Researcher: The starting design is an antibody Fv against an anti-sigma factor antagonist from Chloroflexota.

Target: MITLKHYPVSEKSAVVVMGGQLDADGCRQIELPLWEIIQQYPGSQLVIDLTYVNYLSSFAVGFLVEACGTVMQYGGKMSISNPQPHVYETLYLNGADMVIPIYESYKAALADGQYS

Starting design: VH: DVQLQESGPSLVKPSQTLSLTCSVTGDSVTRDHWSWIRKFPGNRLEYMGYVRRDGEAHYNPSLKSRISITRDTSKNQYYLDLNSVTTEDTATYYCANYKLEYWGQGTLVTVSA VL: DIVLTQSPATLSVTPGNSVSLSCRASQSVSFTLHWYQQKSHESPRLLIKAVKFLASGIPSRFSGSGSGTDFTLSINSVETEDFGMYFCQQMNSDKRTFGGGTKLEIK

The two are predicted to dock like this:
């Protein structure tokens, strides 16, 4: 079961919380809702929080990189927070951190974005 | 900023072991994975392998019987050993981080009798 | 093994003109396709990461596109400092590979 929720933090930042198994099927289920969320926060910092994601496939890494590109097209920034160790390993081995900054918590991600 | 510098012999005889050192500054060798790449005459690049931040090494299968990549965390260095070299191993050797964002200057190693 | 085939092998261009360099993979590499520039007497430099993302410090006249097996590096209005070798590189598997390169030279 895949879940997707979002929470505004300020007028220019929000946290998007994903949960469950993020594989090809999971990505397909949240693709349109995620697109709608991205459009709600143009020019904003979006932190994708992976606290409750227990599995991330290589397909899903590509999905997140594509979402990052979309956020940037709307003038925003995307980062990832709080991946479990095995999820982080998948992100790292696929090179996602070359494009999407990864933080230990959504608060760390928001703090870094505030400075830049 | 991360900087990498290769050092070692420029000439190695056939059948010997080619040994190179990469000195890393601006980051700890324990914080990333570290790669070796070579460029043959004629501009062909070959990824040779890497050593992980935990010390485990992974090699290009075409080299796995001859290659060793190791590190010394106290010196902040990592190393390439290529056994039983032939003239076909003549190349410019580069060290780089795992993501190939930072490269050394490269060192030409010629293998000849 | 994933083979990356770059074309053309040599591309002659007058500064100010625009060019496109091709990289074709023998099987899908998804987003893990990167582009490097290597000028004479220099080490390779990362230009484009993950198909389309400009690396730090790279001029906006460079861009990348493509998906699956077909990828393109574009240079709008080539400048004299752009001449040199261009390589694509993939990280989709444990065995990383480079393309054979395209030499960009002055016409």
């Amino acid at each position: 079961m895949i879940t997707l929720k979002h929470y505004p933090v300020s007028e220019k930042s929000a946290v998007v919380v994903m949960g469950g198994q993020l594989d090809a099927d999971g990505c397909r289920q949240i693709e349109l809702p995620l697109w709608e969320i991205i459009q709600q926060y143009p020019g904003s910092q979006l932190v994708i929080d992976l606290t409750y994601v227990n599995y991330l496939s290589s397909f899903a890494v590509g999905f997140l990189v594509e979402a990052c590109g979309t956020v940037m097209q709307y003038g925003g920034k995307m980062s990832i927070s709080n991946p479990q160790p095995h999820v982080y390993e998948t992100l790292y081995l696929n090179g996602a951190d070359m494009v999407i900054p990864i933080y230990e918590s959504y608060k760390a991600a928001l703090a870094d974005g505030q400075y830049s | 900023d991360v900087q990498l510098q290769e050092s070692g012999p420029s000439l190695v005889k056939p059948s010997q072991t080619l040994s190179l050192t990469c000195s890393v500054t601006g980051d700890s060798v324990t914080r990333d994975h570290w790669s070796w790449i070579r460029k043959f005459p004629g501009n062909r690049l070959e990824y040779m392998g890497y050593v992980r931040r935990d010390g485990e090494a992974h090699y290009n299968p075409s080299l796995k019987s001859r290659i060793s990549i190791t590190r010394d965390t106290s010196k902040n260095q990592y190393y390439l050993d290529l056994n039983s070299v032939t003239t076909e191993d003549t190349a410019t050797y580069y060290c780089a981080n795992y993501k190939l964002e930072y490269w050394g200057q490269g060192t030409l190693v010629t293998v000849s009798a | 093994d994933i083979v990356l085939t770059q074309s053309p092998a040599t591309l002659s261009v007058t500064p100010g003109n625009s060019v496109s360099l091709s990289c074709r993979a023998s099987q899908s590499v998804s987003f893990t396709l990167h582009w490097y520039q290597q000028k004479s007497h220099e080490s390779p430099r990362l230009l484009i990461k993950a198909v389309k993302f400009l690396a730090s410090g790279i001029p906006s006249r460079f861009s990348g596109s493509g998906s699956g097996t077909d990828f393109t590096l574009s240079i709008n209005s080539v400048e004299t400092e752009d001449f040199g070798m261009y390589f694509c590189q993939q990280m989709n598997s444990d065995k990383r590979t480079f393309g054979g390169g395209t030499k960009l030279e002055i016409k």

How does it sit?

Modeller: Every structure and outcome here is computed, not measured. Numbering runs sequentially along each chain; H: and L: mark the heavy and light chains, and unprefixed residues are the target's.

L:F31 lies against V61, G62, V65 and N94, while L:F53 covers V65, G69, M72 and V99. L:H34 and L:K49 meet M98, and L:K52 pairs with E66. H:D32, H:H33 and H:Y98 gather around Y92, and H:K99 pairs with D97.

Researcher: The first step combines F to N at position L:31, T to N at L:32 and K to F at L:49. L:F31 covers the patch around V61, L:T32 grazes N94, and L:K49 hydrogen-bonds to the M98 backbone. Would dropping this variant mean missing a better binder?

Modeller: No, drop it; predicted binding declines sharply. No reliable pose emerges. Losing hydrophobic cover and a hydrogen bond could explain it, but the mutations can't be separated.

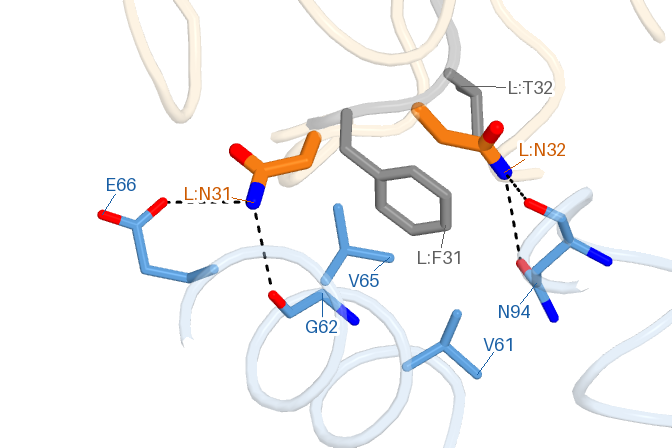
F to N at L:31 and T to N at L:32 near V61, G62, V65 and N94, with old side chains gray, new ones orange and target residues blue. Throughout, dashed lines are the polar contacts of just the one model drawn; the text counts only contacts that most of the models share.

Researcher: H:Y98 rests on Y92 and L93. Does Y to L at position H:98 improve binding?

Modeller: No, modelled binding gets worse. Leucine only brushes L93, although H:K99 gains contact with Y92. An aromatic ring probably fills this space better.

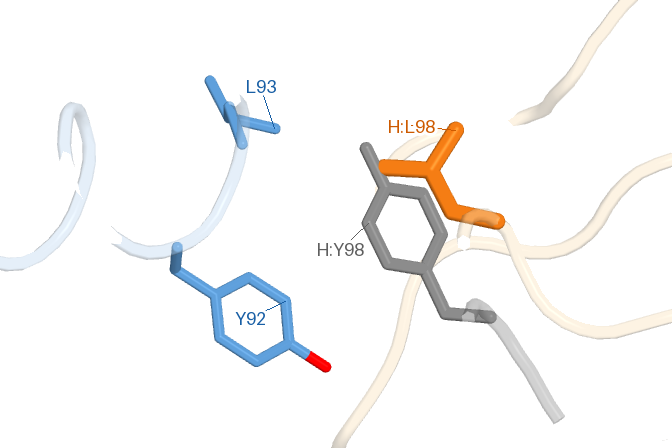
Y to L at H:98, beside Y92 and L93.

Researcher: L:R96 has no lasting target contact. True or false: R to A at position L:96 changes binding very little.

Modeller: True, as predicted. Alanine makes no steady contact either, which likely explains it. The parent stays.

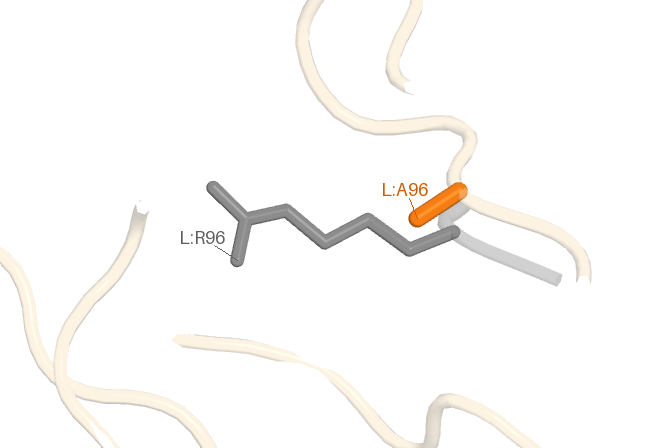
R to A at L:96, with no target residue close enough to draw.

Researcher: Evaluate R to Y at position H:52, F to Y at L:31 and F to S at L:53. The arginine skims E89 and L93; the phenylalanines share V65.

Modeller: The variant is expected to underperform the parent badly, and its placement is uncertain. Serine may leave the hydrophobic surface under L:F53 uncovered, though any of the three could contribute.

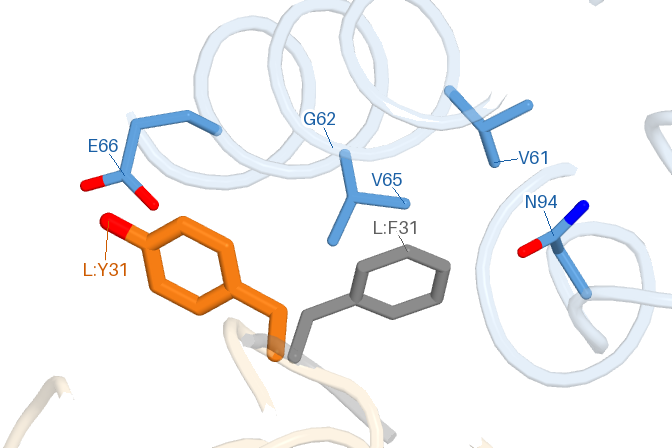
F to Y at L:31 near V61, G62, V65 and N94, with the variant laid onto the parent's pose.

Researcher: I'm tempted to skip F to V at position L:31, where the ring reaches V61, G62, V65 and N94. Would I miss an improvement?

Modeller: No, computed binding declines. Valine touches G62, V65 and E66 but loses V61 and N94, suggesting that reach matters as well as hydrophobicity.

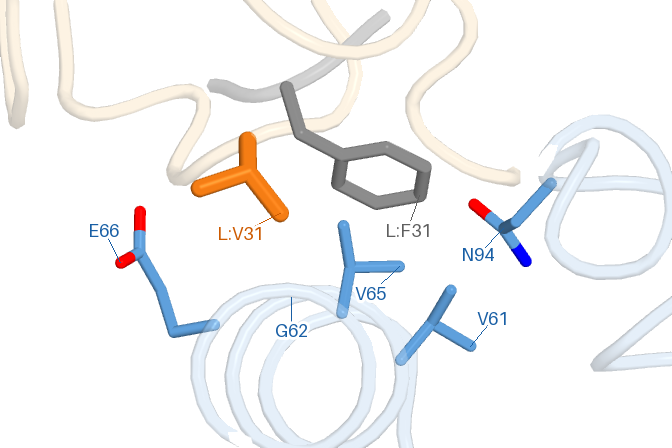
F to V at L:31, with V61, G62, V65, E66 and N94.

Researcher: Take R to S at position H:53, H to R at L:34 and F to Y at L:53. H:R53 grazes Y88 and Y92, L:H34 meets M98, and L:F53 covers the M72 patch. Does binding improve?

Modeller: No, it is predicted to be far worse, with no dependable pose to inspect. A charged arginine may suit the nonpolar M98 poorly, but that mutation isn't isolated.

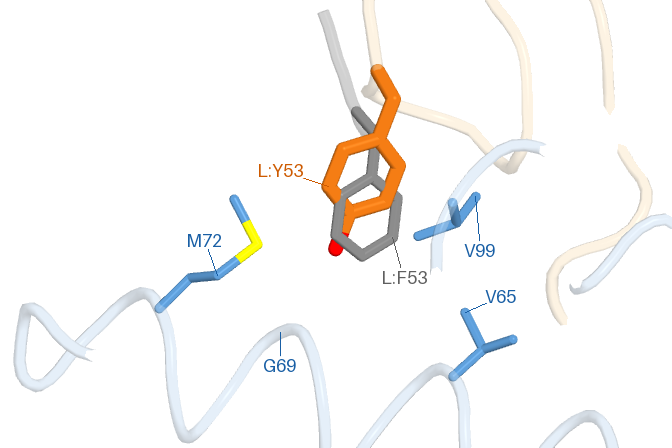
F to Y at L:53, with V65, G69, M72 and V99.

Researcher: Now R to I at position H:52, which lightly touches E89 and L93, accompanies F to Y at L:53 on that same patch. True or false: little changes.

Modeller: False; modelled binding deteriorates greatly, again without a trustworthy pose. The shared tyrosine is a suspect, since burying a hydroxyl can be costly, but losing H:R52 may matter too.

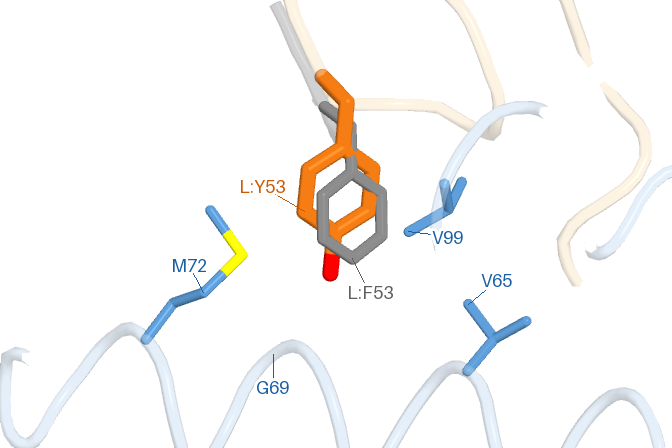
F to Y at L:53, shown against V65, G69, M72 and V99.

Researcher: How do D to Q at position H:32 and T to Q at L:32 compare with the parent? The aspartate hydrogen-bonds to Y92; the threonine hardly reaches N94.

Modeller: The pair is predicted to outperform it and becomes the parent. L:Q32 lies against N94 and hydrogen-bonds to it. H:Q32 only brushes Y92, but H:H33 gains a backbone hydrogen bond with that residue. Glutamine's reach at L:32 plausibly helps, though neither mutation is tested alone.

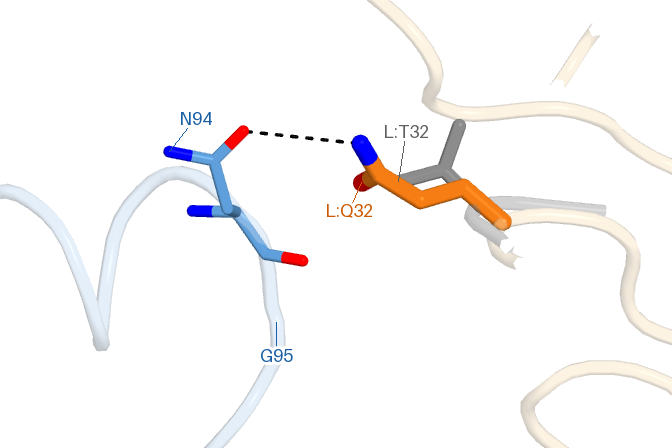
T to Q at L:32, beside N94 and G95.

Researcher: H:K99 contacts M98 and forms a salt bridge with D97. Would leaving out K to Y at position H:99 cost me a better binder?

Modeller: Yes, keep it; predicted binding improves, making this the parent. Tyrosine hydrogen-bonds to the Y92 backbone and contacts Y92, G95, D97 and M98. That broader fit apparently outweighs the salt bridge.

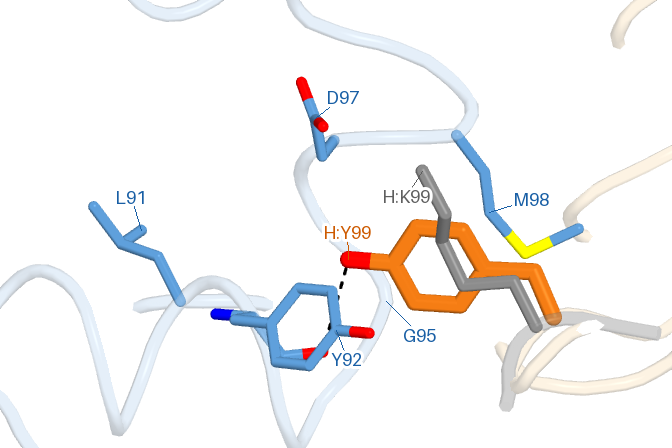
K to Y at H:99, among Y92, G95, D97 and M98.

Researcher: Does Y to H at position H:99, replacing that tyrosine between Y92 and M98, improve binding?

Modeller: Yes, in the predictions, and it carries forward. Histidine keeps the backbone bond and the packing with Y92, G95 and M98, and hydrogen-bonds to D97. Its two ring nitrogens probably suit the two polar partners. H:E101 also meets M98, while L:F31 packing and the L:Q32 hydrogen bond at N94 return after lapsing.

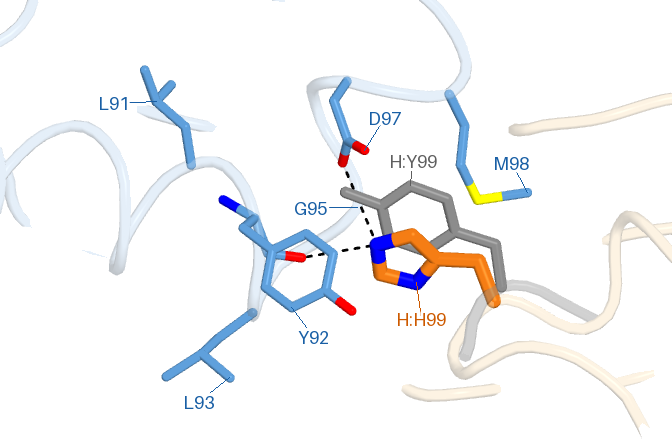
Y to H at H:99, among Y92, G95, D97 and M98.

Researcher: Consider R to Y at position H:53, Q to L at L:32 and K to S at L:52. H:R53 now pairs with E89 and rests on Y92, L:Q32 bonds to N94, and L:K52 pairs with E66. True or false: binding hardly moves.

Modeller: False; computed binding falls steeply. Tyrosine just grazes E89, leucine touches N94 without a hydrogen bond, and serine has no steady contact. L:F31 loses N94, though L:K49 gains V99. Removing two salt bridges and a hydrogen bond together is the likely cost.

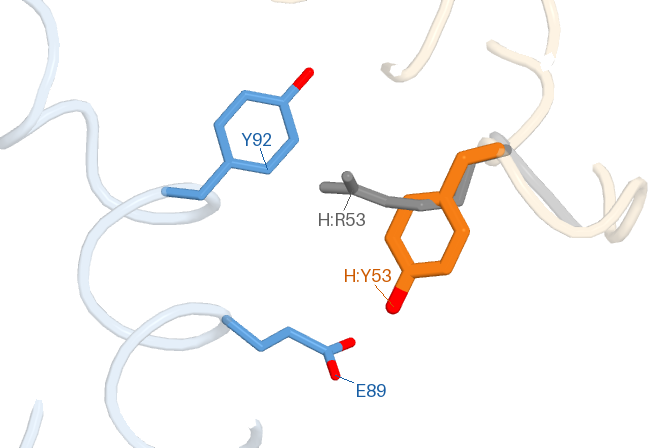
R to Y at H:53, beside E89 and Y92.

Researcher: Evaluate H to M at position H:99, where histidine bonds to D97 and the Y92 backbone.

Modeller: It is expected to fall far below the parent. Methionine touches G95 and M98 but makes neither bond, so packing alone seems insufficient.

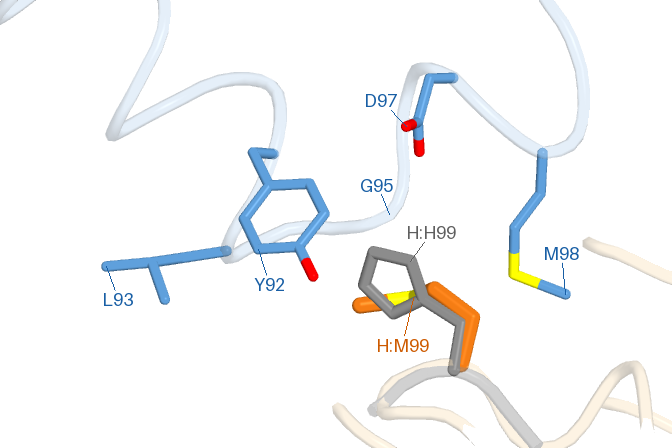
H to M at H:99, with Y92, G95, D97 and M98.

Researcher: What about R to Y at position H:53 alone, replacing the arginine on E89 and Y92? Would discarding it lose a better binder?

Modeller: No, predicted binding is about the same, and the parent stays. Tyrosine retains only a faint E89 contact, so this salt bridge looks dispensable. That points to the light-chain mutations in the earlier trio.

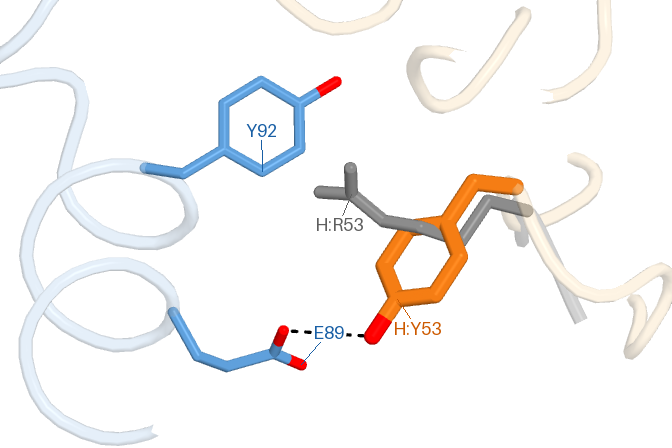
R to Y at H:53, with E89 and Y92.

Researcher: This step has Y to F at position H:98, A to S at L:55 and S to G at L:93. Only H:Y98 steadily touches the target, at Y92 and L93. Does binding improve?

Modeller: Yes, modelled binding improves, and all three enter the parent. Phenylalanine keeps both contacts; the other two still make none. The H:H99 bond to D97 and the L:Q32 bond to N94 disappear, and H:E101 sits near the like-charged D97. The contacts don't explain this gain.

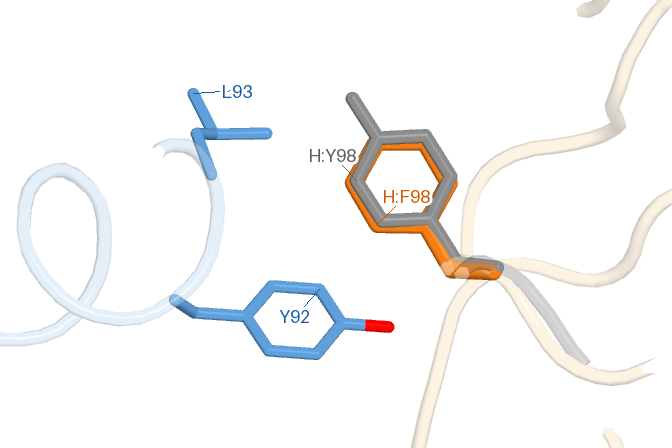
Y to F at H:98, beside Y92 and L93.

Researcher: True or false: F to M at position L:31 with F to Y at L:53, replacing both rings around V65, makes little difference.

Modeller: False; predicted binding deteriorates severely. Methionine touches only E66, and L:K52 loses its salt bridge. Tyrosine keeps the packing and bonds to the V65 and G69 backbones, while H:H99 regains its D97 bond and H:E101 no longer crowds that charge. The losses around L:31 may dominate, but that is inference.

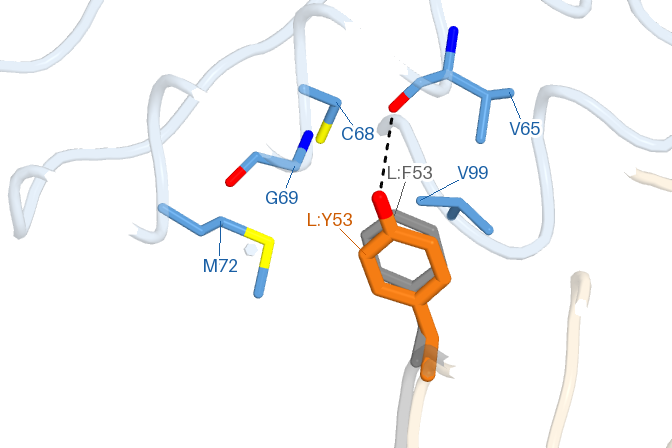
F to Y at L:53, with V65, C68, G69, M72 and V99.

Researcher: Assess Q to A at position H:32 with R to Y at H:53. Both current residues lie against Y92, and the arginine pairs with E89.

Modeller: The variant is expected to match the parent, which stays. Alanine scarcely reaches Y92 and tyrosine skims E89, suggesting neither replaced side chain contributes much.

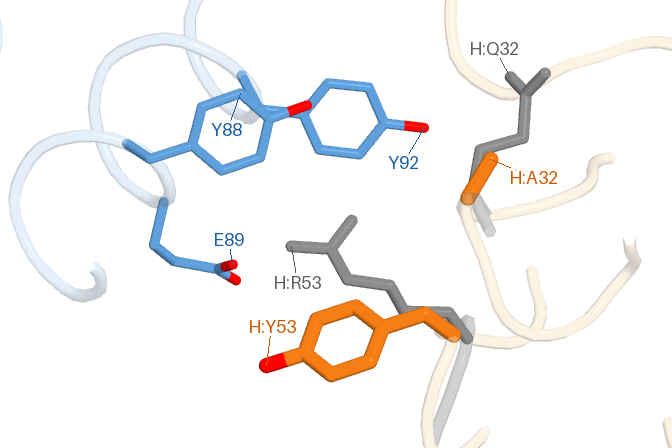
R to Y at H:53 and Q to A at H:32, near Y88, E89 and Y92.

Researcher: Which design is best overall?

Modeller: The one carrying H:Q32, H:F98, H:H99, L:Q32, L:S55 and L:G93. It is predicted to bind far better than the start, with a confidently modelled interface.

Final design: VH: DVQLQESGPSLVKPSQTLSLTCSVTGDSVTRQHWSWIRKFPGNRLEYMGYVRRDGEAHYNPSLKSRISITRDTSKNQYYLDLNSVTTEDTATYYCANFHLEYWGQGTLVTVSA VL: DIVLTQSPATLSVTPGNSVSLSCRASQSVSFQLHWYQQKSHESPRLLIKAVKFLSSGIPSRFSGSGSGTDFTLSINSVETEDFGMYFCQQMNGDKRTFGGGTKLEIK

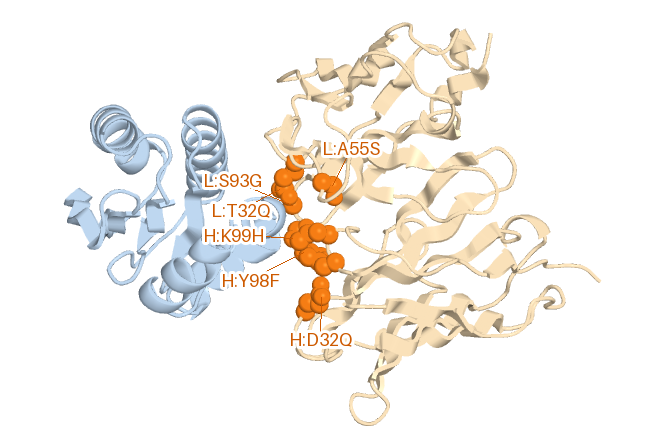
The whole final complex, target pale blue and binder pale orange, with side chains that differ from the start as orange spheres.

Researcher: What does this target want from a binder?

Modeller: The predictions favor an aromatic ring at H:98 against Y92 and L93, and a hydrogen-bonding ring at H:99 reaching the Y92 backbone, with histidine ahead of tyrosine. They favor phenylalanines at L:31 and L:53 over the helix around V65, though L:53 is only changed in combinations. With the same caveat, they support glutamine at L:32 by N94, lysine at L:52 facing E66, and keeping L:H34 and L:K49 on M98. H:32, H:53 and L:96 tolerate the substitutions tried. They argue against swapping the rings at L:31, H:98 or H:99 for aliphatic side chains, even hydrophobic ones.